# Substitutions in a minibinder against a DUF559 domain-containing protein

The target was a DUF559 domain-containing protein from Alphaproteobacteria. Its site was a hydrophobic patch formed by helices and bordered by charged side chains.

Target sequence: MDDWLHSRAKAMRREPALYERRLWAILRDRRLEGLKFRRQVVIGRYVADFVCLRHRLVVEADGPHHDDRAEDAARDDWLRGQSFQVLRFPNQQIENRPHEVLTAIIAATNEKLTRD

Starting minibinder, 94 residues: MSEEEEEEEDDRATERIIEFVQRRRKFLRRLEEEDKDKLDEDELIFLIAVLGLAEDLINAQMKKANPKNKKKLEKLLKKTEKYLSKAEKALAAQ

A model of the two together, with the target as the first chain:
Amino acid sequence: MDDWLHSRAKAMRREPALYERRLWAILRDRRLEGLKFRRQVVIGRYVADFVCLRHRLVVEADGPHHDDRAEDAARDDWLRGQSFQVLRFPNQQIENRPHEVLTAIIAATNEKLTRD
Amino acid sequence: MSEEEEEEEDDRATERIIEFVQRRRKFLRRLEEEDKDKLDEDELIFLIAVLGLAEDLINAQMKKANPKNKKKLEKLLKKTEKYLSKAEKALAAQ
Repeated sequence: MDDWLHSRAKAMRREPALYERRLWAILRDRRLEGLKFRRQVVIGRYVADFVCLRHRLVVEADGPHHDDRAEDAARDDWLRGQSFQVLRFPNQQIENRPHEVLTAIIAATNEKLTRD
Repeated sequence: MSEEEEEEEDDRATERIIEFVQRRRKFLRRLEEEDKDKLDEDELIFLIAVLGLAEDLINAQMKKANPKNKKKLEKLLKKTEKYLSKAEKALAAQ
């Protein structure tokens, strides 16, 4: 079971959806304030889009196949029960307002860019 | 807070925003020097995102900055807007 799921996660990392790719462009290579994100990370029975393990932060793009809201809610609840924060961004926000995505991610990690 | 403490905090906050933009200096130089080492689509997406955040930070700080730092932030804002426009044009041309 775990080996199969890890193999599937590797395959998914090769062919990300358009908006997952755009979100990865923002997060890869420690570009955002040195934060290390990994793609398609197995956590329990779920595969998370992007994970910063140091801050236990899961970041998700709303892909074209997010029709099952009950399964999404159960998944997010379980991840939060494992002490992960879960941030989910609509595709239009990723494309048209990416600075809001950065703001939310930075806030979730408690990085301070300026003082109030 | 004393006037001295407010000025020091204003200076620190202003310098953090300047440093935030300055950390992207290599991307910004490549954006200006288009023909040799062009930014790819992913790099442009990142740069647009971080410059948009920089605009928000600058505008928020300008509302409360003293006149000296407000001038610094106004210069930085003009530069940031120029780079953002250029990055958006470069992405659209991809």

All structures and outcomes described here were computed, and none came from experiment.

In the starting design, binder helix 2 laid Ile45, Phe46, Ala49, Leu53 and Leu57 across a surface that included target Ala25, Ile26, Pro98, Leu102 and Leu113, while binder Asp42 paired with target Arg21 and Arg28. Binder helix 1 contributed packing through Arg16 and Phe20, and its Arg23 and Arg24 formed salt bridges with target Glu33. Every substitution was made in the binder, and each mutant was compared with the best design up to that point, called the reference.

## 1. Positions 49 and 50

Changing alanine 49 to phenylalanine and valine 50 to leucine made predicted affinity fall sharply. Ala49 had sat against target Ile26, Pro98 and Leu102, and Val50 had grazed Leu102. The mutant could not be placed reliably on the target. Crowding at position 49 was a plausible cause, although the substitutions were not separated.

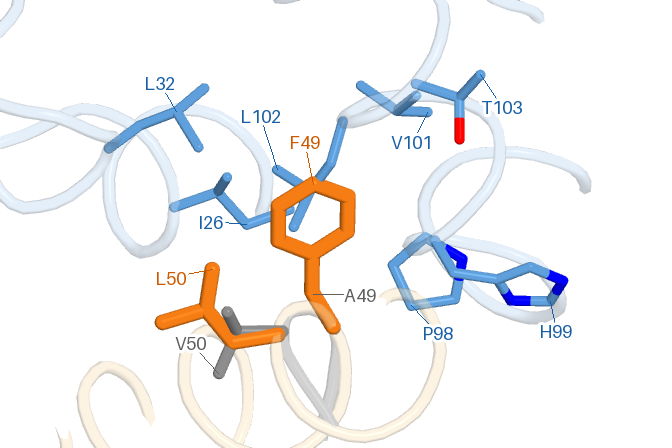
Alanine 49 to phenylalanine and valine 50 to leucine, overlaid on the reference pose, with old side chains gray, new ones orange and target residues, including Ile26, Pro98 and Leu102, blue. Throughout, dashed lines are the polar contacts of just the one model drawn; the discussion ignores those that don't recur across predictions.

## 2. Positions 20 and 41

Substituting phenylalanine 20 to leucine and glutamate 41 to tyrosine was predicted to destabilize the complex severely. Phe20 had rested on target Leu113, whereas Glu41 had only brushed target Arg22. No dependable binding mode emerged, so the effects of losing the ring and losing the charge could not be distinguished.

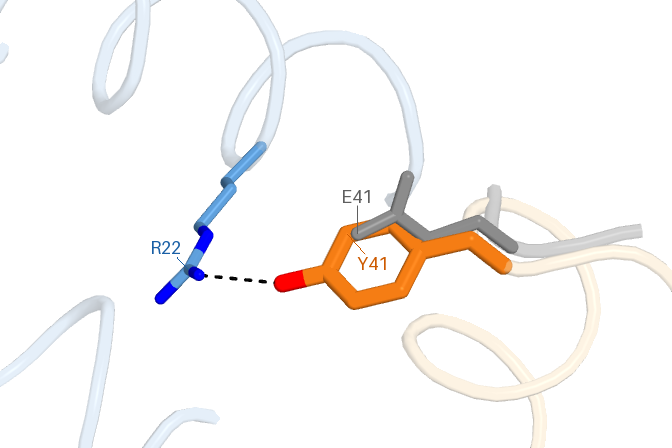
Glutamate 41 to tyrosine, beside target Arg22.

## 3. Position 66

The substitution of asparagine 66 to serine left predicted affinity essentially unchanged and was not kept. Neither side chain at this loop position made lasting contact with the target.

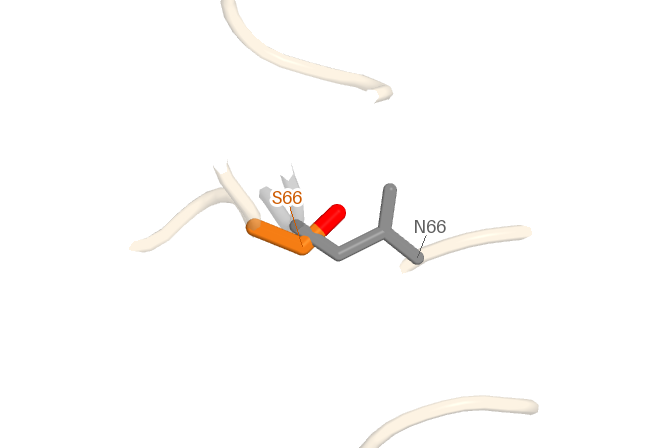
Asparagine 66 to serine, with no target residue near enough to show.

## 4. Position 23

Predicted affinity fell steeply on changing arginine 23 to tryptophan. Arg23 had formed a salt bridge with target Glu33, and the mutant had no well-defined placement. A bulky, neutral indole cannot pair with a carboxylate as arginine does, which probably contributed.

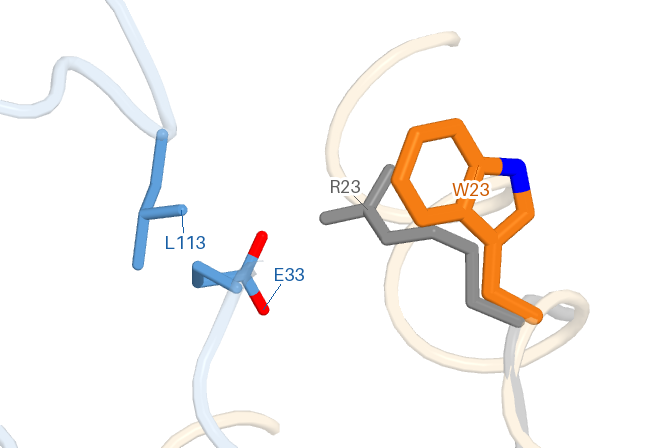
Arginine 23 to tryptophan, overlaid on the reference pose near target Glu33 and Leu113.

## 5. Positions 16, 49 and 52

A mutant combining arginine 16 to tyrosine, alanine 49 to threonine and glycine 52 to histidine was predicted to destabilize the complex greatly. Arg16 had lain against target Thr114 and Arg115, Ala49 had faced the hydrophobic patch, and Gly52 had skimmed target His99. Added bulk may have held helix 2 off the surface, but there was no trustworthy model of the complex to confirm this.

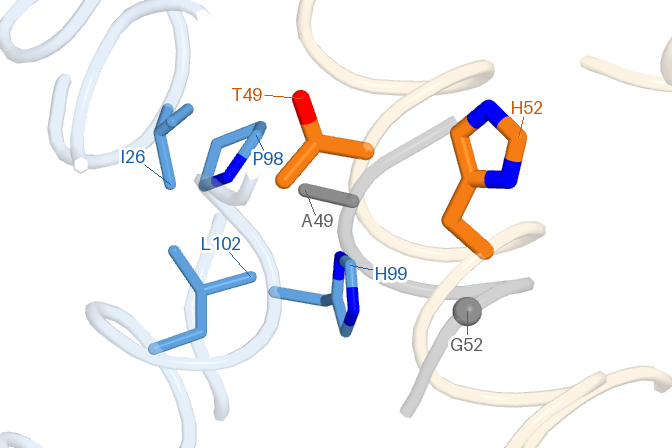
Alanine 49 to threonine and glycine 52 to histidine, with target Ile26, Pro98, His99 and Leu102.

## 6. Position 17

Changing isoleucine 17 to asparagine had no appreciable effect on predicted affinity, and the starting design remained the reference. Ile17 had made only glancing contact with target Thr114, and Asn17 made none that persisted, suggesting that the interface depended little on this position.

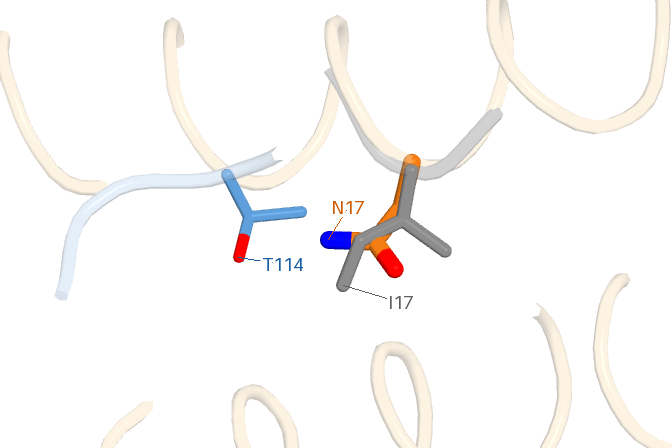
Isoleucine 17 to asparagine, near target Thr114.

## 7. Positions 55 and 60

With glutamate 55 to arginine and alanine 60 to arginine, predicted affinity rose, and this mutant became the reference. Neither original residue had engaged the target steadily. Arg55 now lightly touched target His99, Arg60 just reached target Thr114 and Asp116, and binder Val50 settled against target Leu102. Positive charge near the acidic Asp116 may have helped, but the arginine contacts were faint and neither substitution was tested alone.

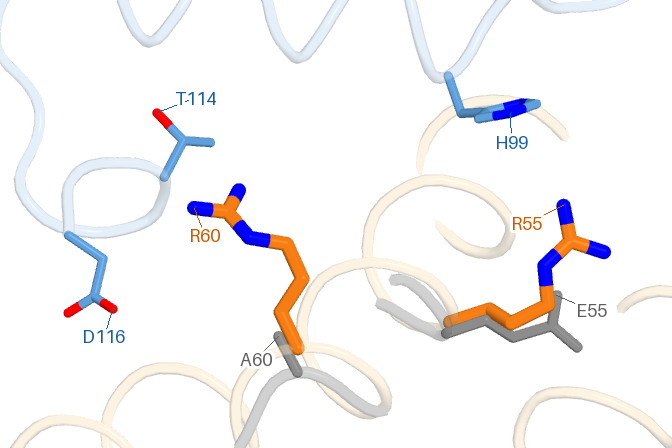
Alanine 60 to arginine and glutamate 55 to arginine, with target His99, Thr114 and Asp116.

## 8. Positions 49 and 53

Together, alanine 49 to threonine and leucine 53 to phenylalanine were predicted to destabilize the complex strongly. Thr49 kept the neighbors of the alanine. Leu53 had packed against target Leu102 and Thr103, and Phe53 additionally reached target His99, Ile106, Leu113 and Thr114. These broader contacts did not explain the loss. A branched, polar threonine or a rigid ring might have fitted poorly despite touching the target.

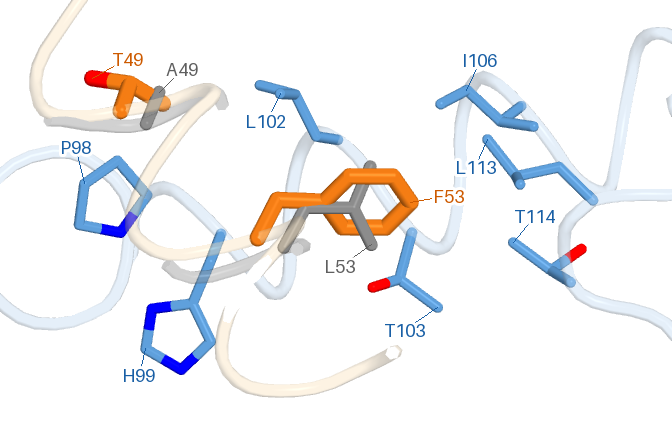
Leucine 53 to phenylalanine and alanine 49 to threonine, with target residues including Pro98, Leu102, Ile106 and Leu113.

## 9. Position 41

Predicted affinity fell when glutamate 41 to tyrosine was tested alone. In the current reference, Glu41 formed a salt bridge with target Arg21, whereas Tyr41 made a hydrogen bond to target Arg22. A neutral hydroxyl seemed a poor replacement for a negative charge at this arginine-rich edge.

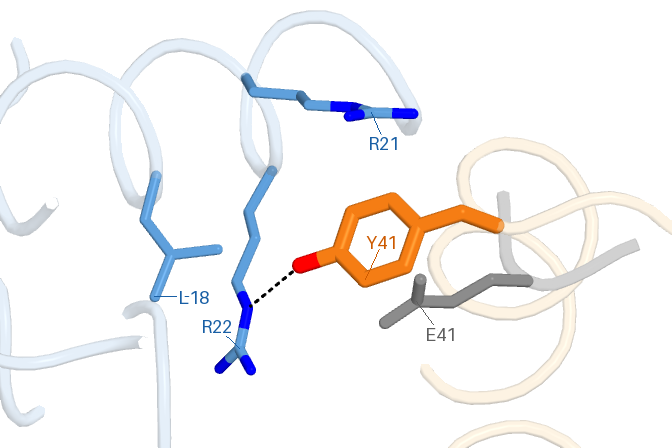
Glutamate 41 to tyrosine, with target Leu18, Arg21 and Arg22.

## 10. Positions 20, 24 and 45

The combination of phenylalanine 20 to asparagine, arginine 24 to tryptophan and isoleucine 45 to tryptophan was predicted to destabilize the complex. Asn20 lost the packing on target Leu113. Trp24 leaned on target Arg31, giving up the arginine's hydrogen bond to that residue's backbone and its salt bridge with target Glu33. Trp45 exchanged contact with target Ala25 for target Arg22, Ile26, Ile94 and Pro98, and hydrogen-bonded to the Ile94 backbone. The binder shifted, and its Arg23 and Glu41 lost their salt bridges, although its Asp42 gained one with target Arg22. Damage along helix 1 could have masked a benefit at position 45.

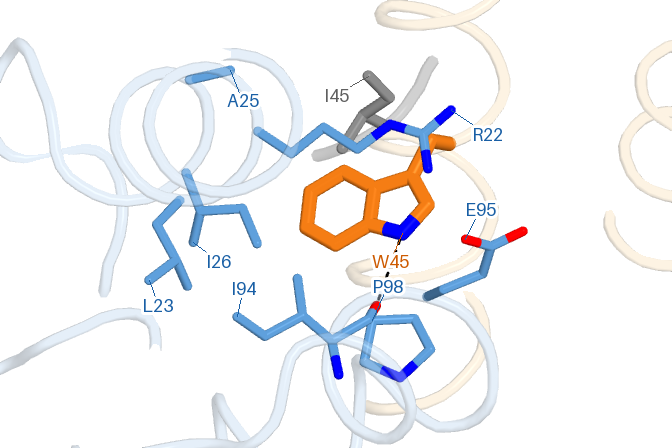
Isoleucine 45 to tryptophan, with target residues including Arg22, Ile26, Ile94 and Pro98.

## 11. Positions 20 and 42

Changing phenylalanine 20 to methionine and aspartate 42 to tyrosine brought a large fall in predicted affinity. Met20 still packed against target Leu113 but no longer against target Glu33. Tyr42 stayed on target Ala25, but offered only packing and a hydrogen bond to target Arg21 in place of salt bridges with Arg21 and Arg28. Binder Glu41 also lost its salt bridge, binder Val50 left target Leu102, and binder Arg16 approached the like-charged target Lys112. Poorer charge matching was a likely factor.

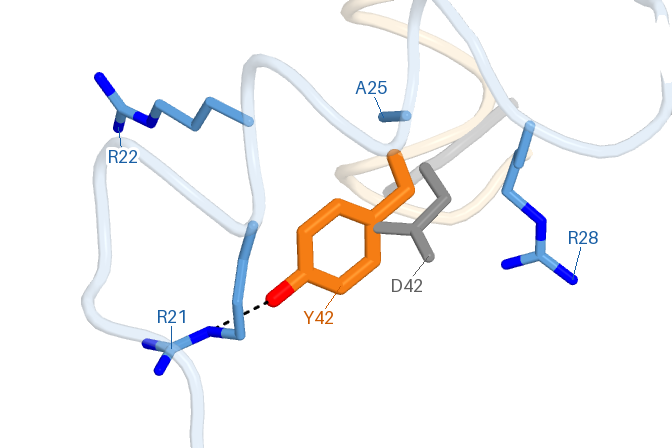
Aspartate 42 to tyrosine, with target Arg21, Arg22, Ala25 and Arg28.

## 12. Positions 17, 24 and 41

For the mutant carrying isoleucine 17 to valine, arginine 24 to valine and glutamate 41 to glutamine, predicted affinity fell. Val17 merely brushed target Thr114. Val24 lost the polar links to target Arg31 and Glu33, Gln41 lost the pairing with target Arg21, and binder Phe20 no longer lay against Glu33. Removal of the charged contacts was the most plausible explanation, although their separate shares were unknown.

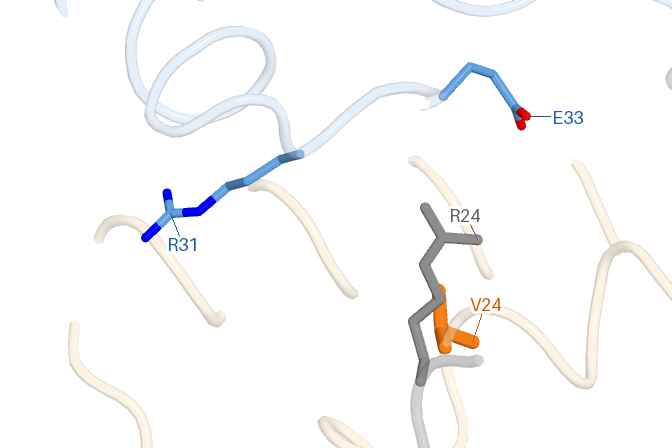
Arginine 24 to valine, with target Arg31 and Glu33.

## 13. Positions 49, 50 and 56

Alanine 49 to isoleucine, valine 50 to tryptophan and aspartate 56 to threonine were jointly predicted to destabilize the complex severely. Ala49 and Val50 had both pressed on target Leu102, while Asp56 had grazed target His99. The mutant found no convincing orientation, consistent with limited room beneath this part of helix 2.

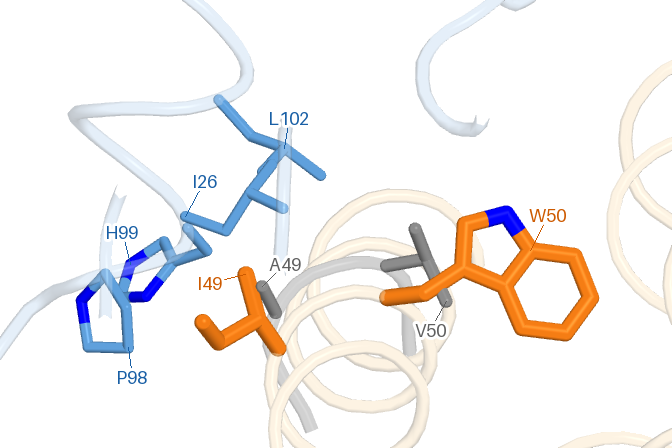
Alanine 49 to isoleucine and valine 50 to tryptophan, with target Ile26, Pro98, His99 and Leu102.

## 14. Positions 20, 23 and 57

After the substitutions phenylalanine 20 to leucine, arginine 23 to valine and leucine 57 to alanine, predicted affinity fell sharply. Leu20 scarcely reached target Leu113, Val23 could not pair with target Glu33, and Ala57 lost the leucine's contacts with target Leu113 and Thr114. The binder moved, gaining hydrogen bonds through Asp42 and Asp56, but its Arg24 released the backbone of target Arg31 and its Leu53 left target Leu102. The shorter side chains apparently gave too little support to hold the original orientation.

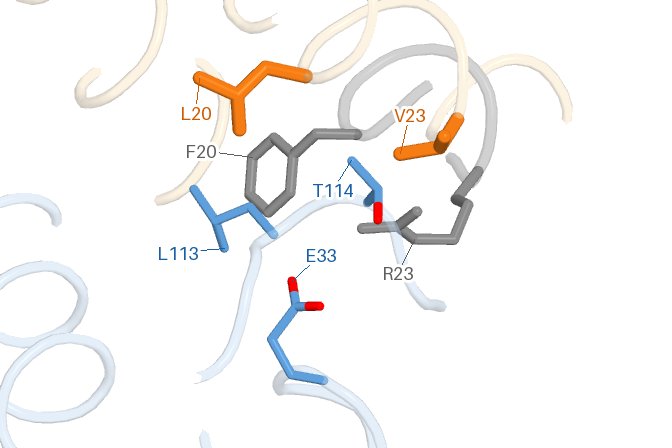
Phenylalanine 20 to leucine and arginine 23 to valine, with target Glu33, Leu113 and Thr114.

## 15. Position 49

On its own, alanine 49 to glycine was predicted to destabilize the complex. Packing against target Ile26, Pro98 and Leu102 gave way to marginal contact with target Pro98, His99 and Leu102. Binder Glu41 and Ile45 also lost their respective contacts with target Arg21 and Ala25. The alanine methyl group probably filled a small hydrophobic space, and glycine may also have loosened the helix.

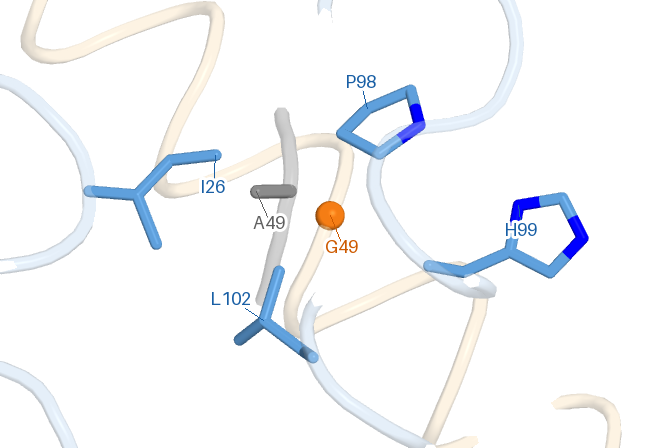
Alanine 49 to glycine, with target Ile26, Pro98, His99 and Leu102.

## 16. Positions 2, 13 and 53

Serine 2 to threonine, alanine 13 to lysine and leucine 53 to methionine were together predicted to stabilize the complex, and all were carried into a new reference. Position 2 stayed out of the interface, while Lys13 gained a slight contact with target Asp116. Met53 retained the packing on target Leu102 and Thr103 and extended it to target Ile106 and Leu113. Its flexible chain may have followed this surface well, although its contribution was not isolated. The gain came despite binder Arg16 lying close to the positive target Lys112.

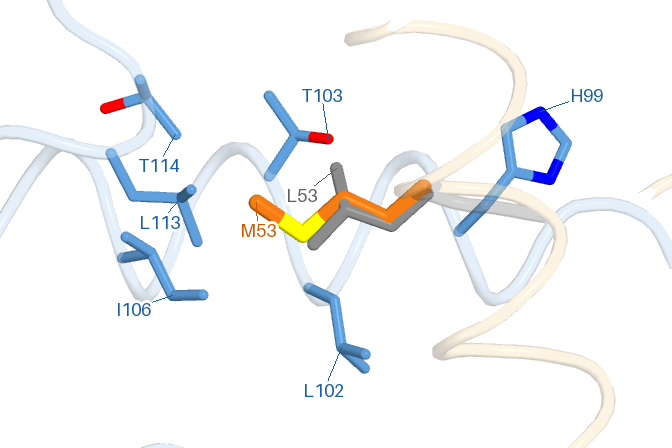
Leucine 53 to methionine, with target residues including Leu102, Thr103, Ile106 and Leu113.

## 17. Positions 24, 45 and 60

With arginine 24 to lysine, isoleucine 45 to valine and arginine 60 to tyrosine, predicted affinity fell steeply. Lys24 preserved the salt bridge with target Glu33 but not the hydrogen bond to the backbone of target Arg31. Val45 left target Ala25 and only skimmed target Arg22 and Ile26. Tyr60 lost the salt bridge that Arg60 made with target Asp116 in this reference. These losses seemingly outweighed a new pairing of binder Glu41 with target Arg22 and the separation of binder Arg16 from target Lys112.

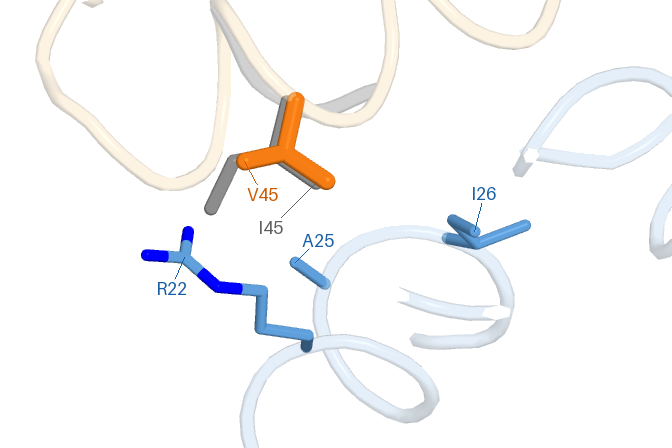
Isoleucine 45 to valine, with target Arg22, Ala25 and Ile26.

## 18. Position 45

Changing isoleucine 45 to phenylalanine made predicted affinity rise, and the substitution was kept. Whereas Ile45 had rested on target Ala25, Phe45 lay against target Arg22, Ile26 and Pro98. Binder Glu41 gained a salt bridge with target Arg22, and the charge of binder Arg16 was no longer close to that of target Lys112, although binder Asp42 lost its pairing with target Arg28. The ring probably covered the hydrophobic patch more fully.

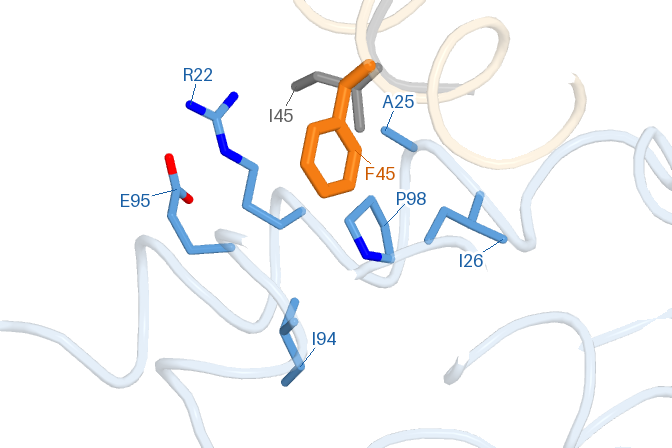
Isoleucine 45 to phenylalanine, with target residues including Arg22, Ala25, Ile26 and Pro98.

## The final design and the preferences of the site

Mutant 18 was the best design overall, with predicted affinity far above that of the start and a confidently modelled interface. It carried serine 2 to threonine, alanine 13 to lysine, isoleucine 45 to phenylalanine, leucine 53 to methionine, glutamate 55 to arginine and alanine 60 to arginine.

Final sequence: MTEEEEEEEDDRKTERIIEFVQRRRKFLRRLEEEDKDKLDEDELFFLIAVLGMARDLINRQMKKANPKNKKKLEKLLKKTEKYLSKAEKALAAQ

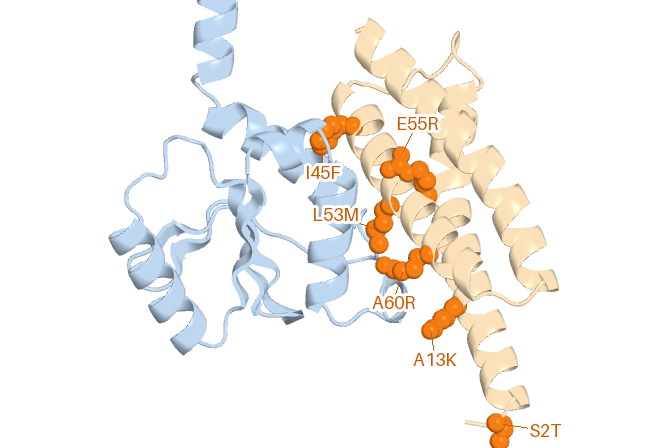
The whole final complex, with the target pale blue, the binder pale orange and side chains that differ from the start as orange spheres.

The predictions favored a hydrophobic face on binder helix 2, with each side chain sized to its place. Single substitutions supported phenylalanine over isoleucine at position 45 and alanine over glycine at position 49, both against target Ile26 and Pro98. Binder Phe46, Val50, Met53 and Leu57 completed this face, and Phe20 on helix 1 covered target Leu113. Every mutant that enlarged position 49 or replaced Phe20 lost predicted affinity, although each carried other substitutions as well.

Around this core, the predictions favored complementary charges: acidic residues at binder positions 41 and 42 facing target Arg21 and Arg22, and arginines at binder positions 23 and 24 facing target Glu33, with Arg24 also reaching the backbone of target Arg31. Basic residues near target Asp116 accompanied gains, on weaker evidence. The changes to avoid, according to the predictions, were neutralizing the salt-bridging residues, shortening the side chains over target Leu113 and crowding the close approach at binder positions 49 and 50.